How does an antibody grip a surface crowded with negative charge? This site on bacterial phosphoribosylglycinamide formyltransferase mixes aspartates and glutamates with arginines and hydrophobic patches, and covering a charged group means replacing the water around it. All structures and binding outcomes here are predicted, not measured.

Target: MPHPVMFDDADPVLARVRTIALGLPEATEKIAHGRPTFRCGKMFAVYGGSRRGQTATVLPTALLLIPDPAERAALEQDTRFFVPAYLGAYGWLALELSADCDWAEVAELLDASFRQVAPARAITRLPE

Starting antibody Fv: VH: EVQLLESGGGLVQPGGSLRLSCAASGFTVKNYFMSWVRQAPGKGLEWVSSIRYYNGFTYYADSVKGRFTISRDNSKNTLYLQMNSLRAEDTAVYYCARQPRLFLSRKNSESVWGQGTTVTVSS VL: QAVLTQPASLSASPGASASLTCTLRSGLNVRGKYVYWYQQKPGSPPQYLLRYLSDSNKQQGSGVPSRFSGSKDASANAGILLISGLQSEDEADYYCMIMEGFDQVFGGGTKLTVL

This is the structural model for those sequences.
């Protein structure tokens, strides 16, 4: 069933997310449930979401991703990160983005999330 | 034994061109975010340009956009900076650097710098 | 307005502590930014010291003594490099850096003199 579009395609924050995420090996974008999703077969990022327990409050610049298991404890202590609605049940975390956020960090978070779902052939094309 | 070695600096007239090279050993250049950072005599550090690992996207300081081009040759494991339309304010020591990483191995998270190569733009 | 402001110089005695500040301009917030610190001795390239986001998210560079540490002063919108137990070899220029987008932005540097 179609969902209403829940993002602005001209959003400059989304444009930066697209540049980073689609720069990963074999990464693709698909609009699902009205939101941009980034995939290497399986999803590794979603643009836009809500906090768990607060689904009526839309956070249109939130980036949802799968944390590196080794970094999870540190990210959970970081007040910039929160547990998103729905995907939070599967261990995803979310970070609200802005034009002045640390985009090098965002790139590394997307890389780490990508590695959780991507096939070995794609991962071997990335830094160790 | 990670090393970066810059070359290609020298004396050049305003409006001239120069190409800097940075030969890397102990790691594969295309797998890392690589940067050029310069330091004018008696001044601080100024970032010039970066090239992203894997996809090769490039980034430039406003002061050099349209004049400088960062590139790499993966077969030679070498980073380049093509500098055109040089000006007196481009006079500096130019460092090649591997950018620090936040995640992955702690050994791979540190920046590594070369010794620098001197560019002098003077009539 | 400079993006990062560092005092040009600082002096301290051997064995004392030095607190080097890196103040972000208004419009930026040090909360949520990694602050990177580099040491540069005369005639040498810069060397990475550490980065600091929070006490639970920080990294010491390889071989960097534990007497170097990072922190923040949120009310001053500043990153801080603390050097305790100062030694003569700590006399150097110290630079802070933040990422703005994919751009590296350096402070102007602080010359630390140990006397």

Numbering is sequential along each chain. Each round is compared with the parent sequence, the best design so far.

## Round 1

Would light Phe102 to Leu change binding?

Result: Yes, predicted binding is weaker. Phenylalanine rests against target Ile20, Trp103 and Ala104. The variant cannot be placed reliably, but leucine probably covers this hydrophobic patch less well.

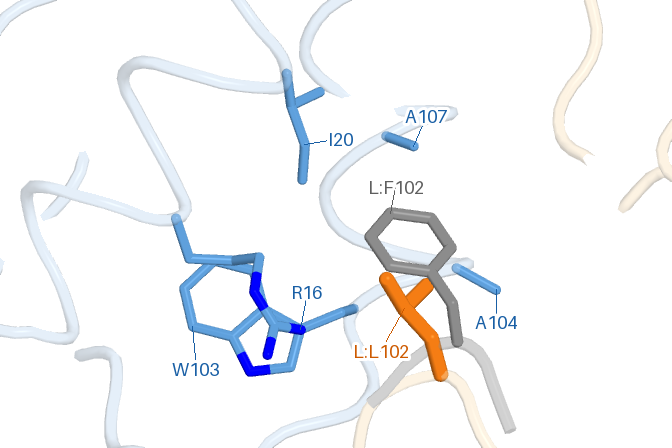
Light Phe102 to Leu near target Ile20 and Trp103, with the old side chain gray, the new orange and target residues blue. These views use one predicted model apiece and draw its polar contacts as dashes; the description keeps to bonds found in a majority of the models.

## Round 2

Which way do heavy Tyr32 to Phe and Arg101 to Glu push binding?

Result: Downward, by prediction. Tyr32 has no stable contact, and Arg101 grazes target Glu108 and Pro127. Glutamate might repel Glu108, but paired mutations and an uncertain pose leave the cause open.

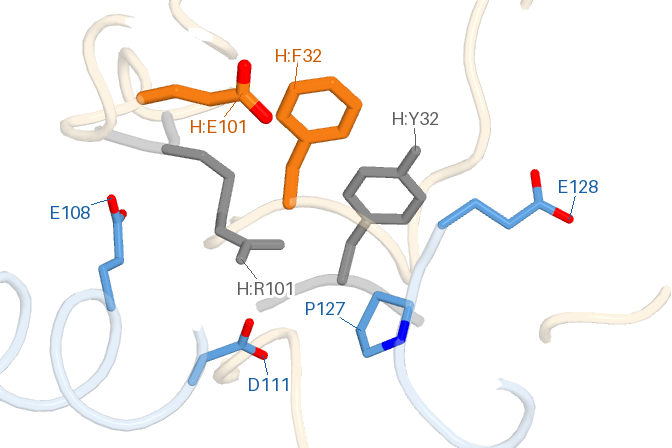
Heavy Tyr32 to Phe and Arg101 to Glu near target Glu108 and Pro127.

## Round 3

Does heavy Tyr53 to Phe strengthen, weaken or preserve binding?

Result: It weakens it, by this estimate. Tyrosine lies against target Pro127, and phenylalanine yields no dependable pose. That contact does not explain why the hydroxyl matters.

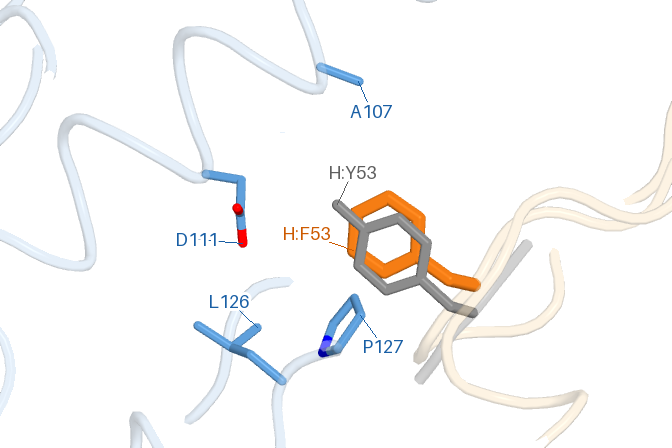
Heavy Tyr53 to Phe near target Asp111 and Pro127.

## Round 4

Do heavy Leu102 to Gly and light Gly101 to Leu improve binding?

Result: No, predicted binding is far worse. Heavy Leu102 covers target Glu105 and Glu108, while light Gly101 skims target Arg16 and Trp103. The new pose is uncertain; lost packing, crowding or both could be responsible.

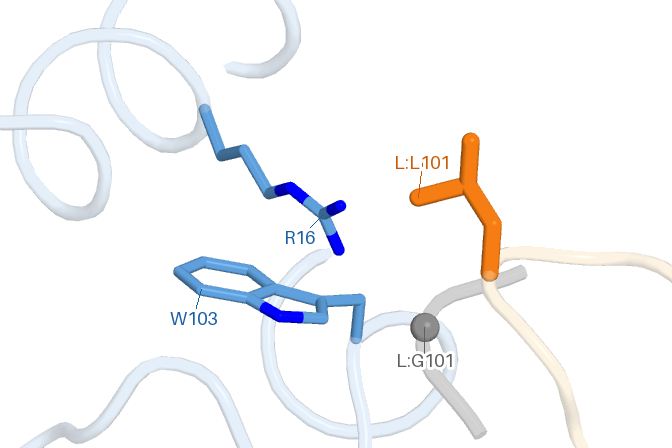
Light Gly101 to Leu near target Arg16 and Trp103.

## Round 5

Does heavy Arg101 to Tyr compromise recognition?

Result: Yes, modelled recognition suffers. Arginine only brushes target Glu108 and Pro127, yet tyrosine leaves no convincing pose. Perhaps its bulky ring fits poorly.

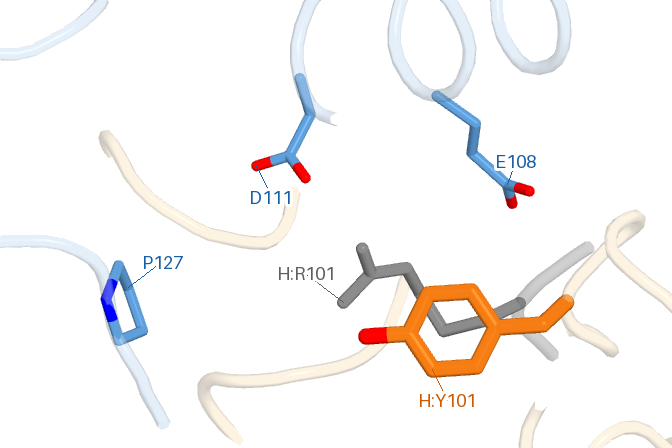
Heavy Arg101 to Tyr near target Glu108 and Pro127.

## Round 6

Should heavy Phe103 to Tyr with Leu104 to Arg be avoided?

Result: No, predicted binding rises greatly, and both mutations enter the parent sequence. Tyr103 keeps the ring's contacts with target Glu71, Glu108 and Leu109, reaches Leu75 and hydrogen-bonds to Glu105. Arg104, like leucine, lies against target Arg115, despite their shared charge, and adds a hydrogen bond to the Glu128 backbone. Elsewhere, heavy Arg106 gains a salt bridge to target Glu71, and light Gly101 gains backbone hydrogen bonds to target Cys101 and Trp103.

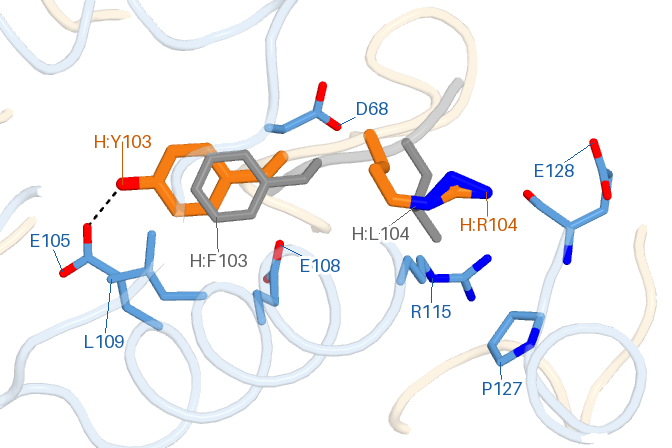
Heavy Phe103 to Tyr and Leu104 to Arg near target Glu105, Arg115 and Glu128.

## Round 7

Would heavy Arg104 to Leu with light Phe102 to Leu alter binding?

Result: Yes, expected binding is far weaker. No trustworthy pose emerges. Losing arginine's hydrogen bond to target Glu128 may compound the loss of the ring against target Trp103.

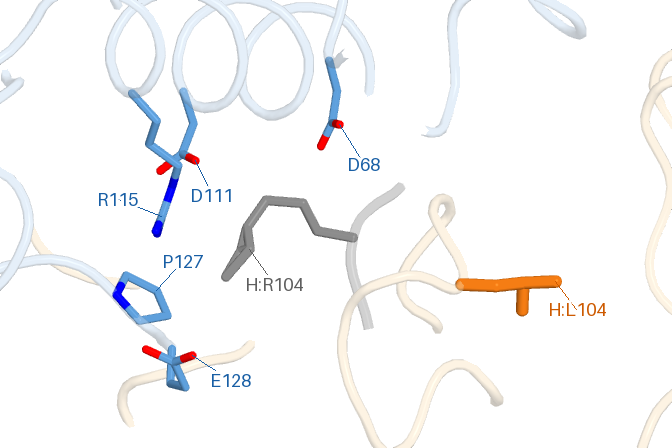
Heavy Arg104 to Leu, laid onto the earlier design's pose, near target Arg115 and Glu128.

## Round 8

Where do light Lys33 to Arg and Tyr34 to Lys send binding?

Result: Sharply downward, by prediction. Arg33 keeps a hydrogen bond to the target Asp100 backbone and adds a salt bridge. Lys34 trades tyrosine's packing and hydrogen bond with target Glu105 for salt bridges to Asp102 and Glu105, but approaches target Arg80. Repulsion and lost packing may outweigh the bridges.

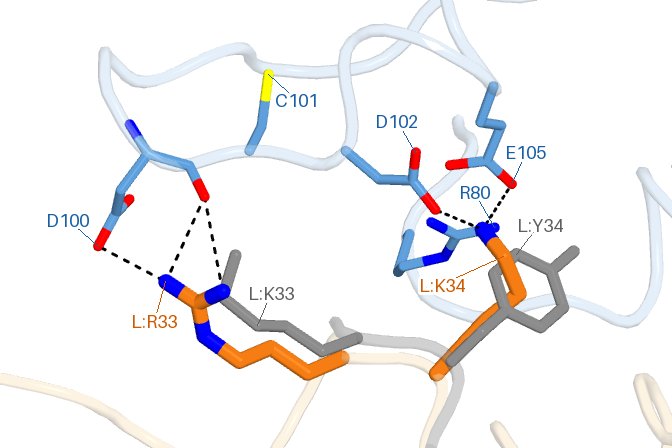
Light Lys33 to Arg and Tyr34 to Lys near target Arg80, Asp100 and Glu105.

## Round 9

What is your estimate for heavy Arg101 to His with light Phe102 to Trp?

Result: Computed binding is roughly preserved, and the parent sequence stays. Histidine still grazes target Glu108, while tryptophan covers phenylalanine's patch, suggesting either large aromatic ring serves there.

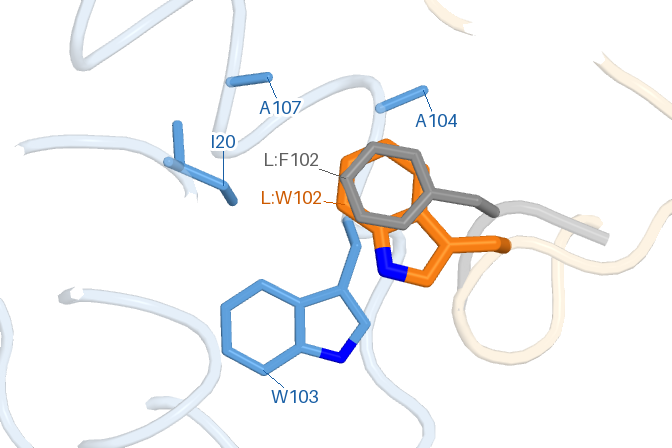
Light Phe102 to Trp near target Ile20, Trp103 and Ala104.

## Round 10

Do heavy Arg101 to Asn and Arg106 to Tyr improve binding?

Result: No, modelled binding worsens. Asn101 remains at the fringe, while Tyr106 loses the salt bridge to target Glu71 and finds no lasting partner. That loss is a plausible cause, though not isolated.

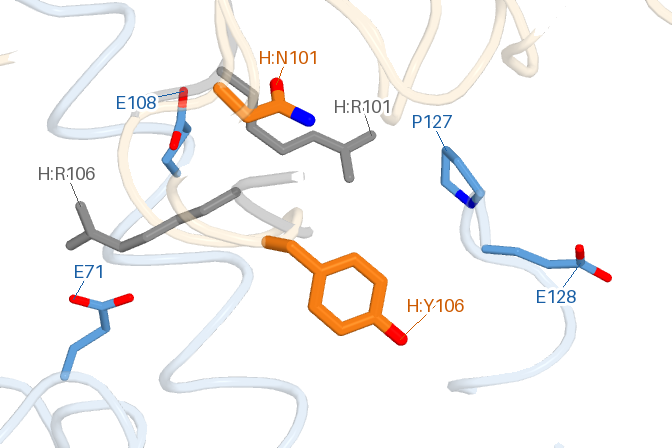
Heavy Arg101 to Asn and Arg106 to Tyr near target Glu71 and Glu108.

## Round 11

Does heavy Leu102 to Tyr compromise recognition?

Result: No, predicted recognition improves, and the mutation is kept. Tyrosine retains leucine's contacts with target Glu105 and Glu108, extends over Ala104 and Asp102, and hydrogen-bonds to that aspartate. A broad ring with a polar tip apparently suits this acidic surface.

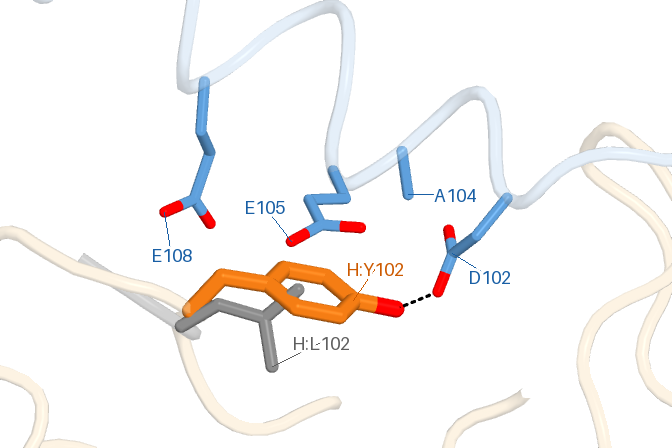
Heavy Leu102 to Tyr near target Asp102, Glu105 and Glu108.

## Round 12

Should we avoid heavy Ser105 to Lys with light Glu100 to Ile?

Result: No, computed binding rises, and both carry forward. Lysine reaches target Glu128, whereas serine has no steady partner. Isoleucine keeps glutamate's packing against target Asp100 without the like charge. Either mutation could supply the gain.

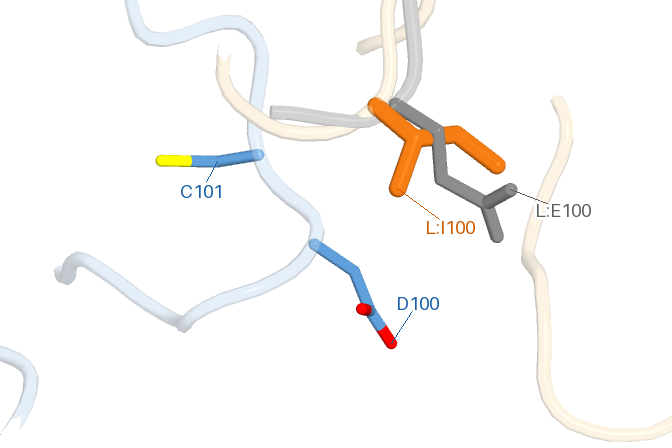
Light Glu100 to Ile near target Asp100 and Cys101.

## Round 13

Would heavy Tyr102 to Arg with light Gly32 to Thr make a difference?

Result: Yes, predicted binding weakens. Arginine forms salt bridges with target Asp102 and Glu108 but packs less widely than tyrosine. Threonine presses against target Arg80, which glycine only skims, and heavy Arg106 loses its salt bridge. Charge pairing may be a poor substitute for the ring.

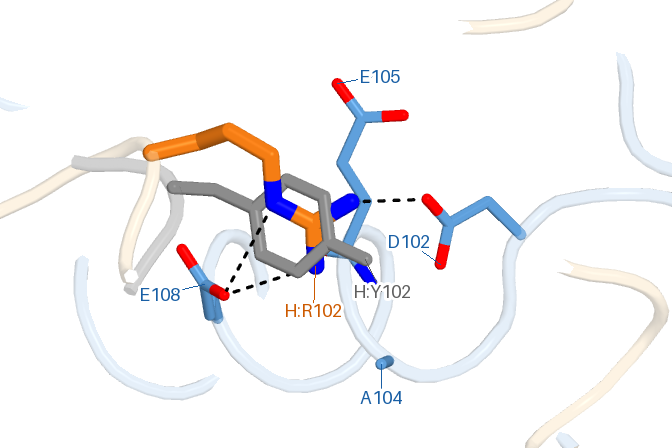
Heavy Tyr102 to Arg near target Asp102 and Glu108.

## Round 14

In which direction does heavy Tyr103 to Asp push binding?

Result: Steeply downward, as modelled. Packing against target Glu71, Leu75, Glu105 and Leu109 disappears, and the antibody shifts. Aspartate probably both underfills the space and repels nearby Glu71.

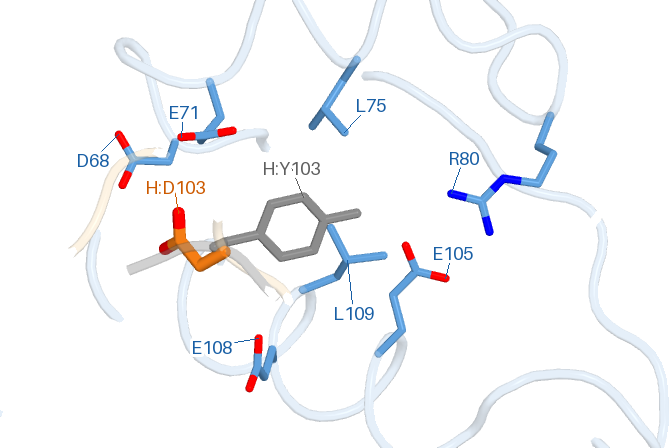
Heavy Tyr103 to Asp near target Glu71, Leu75 and Leu109.

## Round 15

Would you expect heavy Tyr103 to Phe to strengthen, weaken or preserve binding?

Result: It preserves it, by prediction, and the parent sequence stays. The hydrogen bond to target Glu105 goes, but most packing remains. The ring seems to matter more than the hydroxyl, hinting that heavy Arg104 contributes to the gain in round 6.

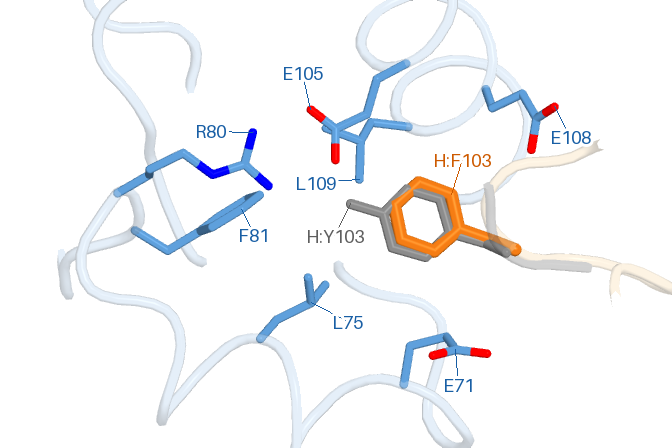
Heavy Tyr103 to Phe near target Glu105 and Leu109.

## Round 16

Do heavy Asn31 to Arg and Tyr54 to Pro improve binding?

Result: No, the pair is predicted to be roughly neutral and is not kept. Arg31 loses asparagine's hydrogen bond to target Glu128. Pro54 keeps target Leu126 and Pro127 but releases Gly23 through Pro25 and Arg125. New contacts, including a hydrogen bond from heavy Tyr53 to target Asp111, may compensate.

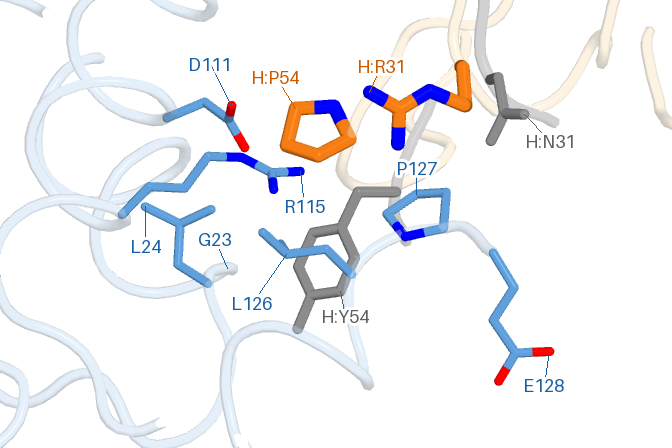
Heavy Asn31 to Arg and Tyr54 to Pro near target Gly23, Pro127 and Glu128.

## What does this target want?

The best design, from round 12, is predicted to bind far better than the start. It carries heavy Leu102 to Tyr, Phe103 to Tyr, Leu104 to Arg and Ser105 to Lys, plus light Glu100 to Ile.

Final sequence: VH: EVQLLESGGGLVQPGGSLRLSCAASGFTVKNYFMSWVRQAPGKGLEWVSSIRYYNGFTYYADSVKGRFTISRDNSKNTLYLQMNSLRAEDTAVYYCARQPRYYRKRKNSESVWGQGTTVTVSS VL: QAVLTQPASLSASPGASASLTCTLRSGLNVRGKYVYWYQQKPGSPPQYLLRYLSDSNKQQGSGVPSRFSGSKDASANAGILLISGLQSEDEADYYCMIMIGFDQVFGGGTKLTVL

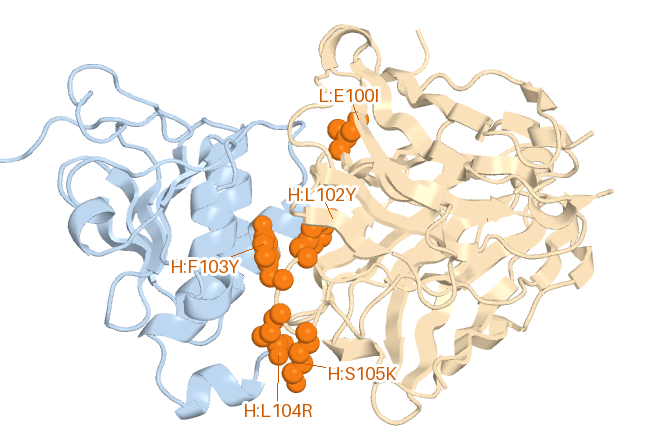
The final complex, with the target pale blue, the binder pale orange and side chains that differ from the start as orange spheres.

The predictions favor aromatic rings against the target's acidic helix: tyrosine at heavy 102, tyrosine or phenylalanine at heavy 103, and phenylalanine or perhaps tryptophan at light 102. Heavy Tyr53 is also worth keeping. Paired mutations suggest, less firmly, long basic side chains at heavy 104 to 106, an uncharged residue at light 100, tyrosine at light 34 and glycine at light 101.

They disfavor aspartate at heavy 103, tyrosine at heavy 101 and leucine at light 102. Even on this acidic surface, variants that trade a well-packed tyrosine for salt bridges are predicted to bind more weakly.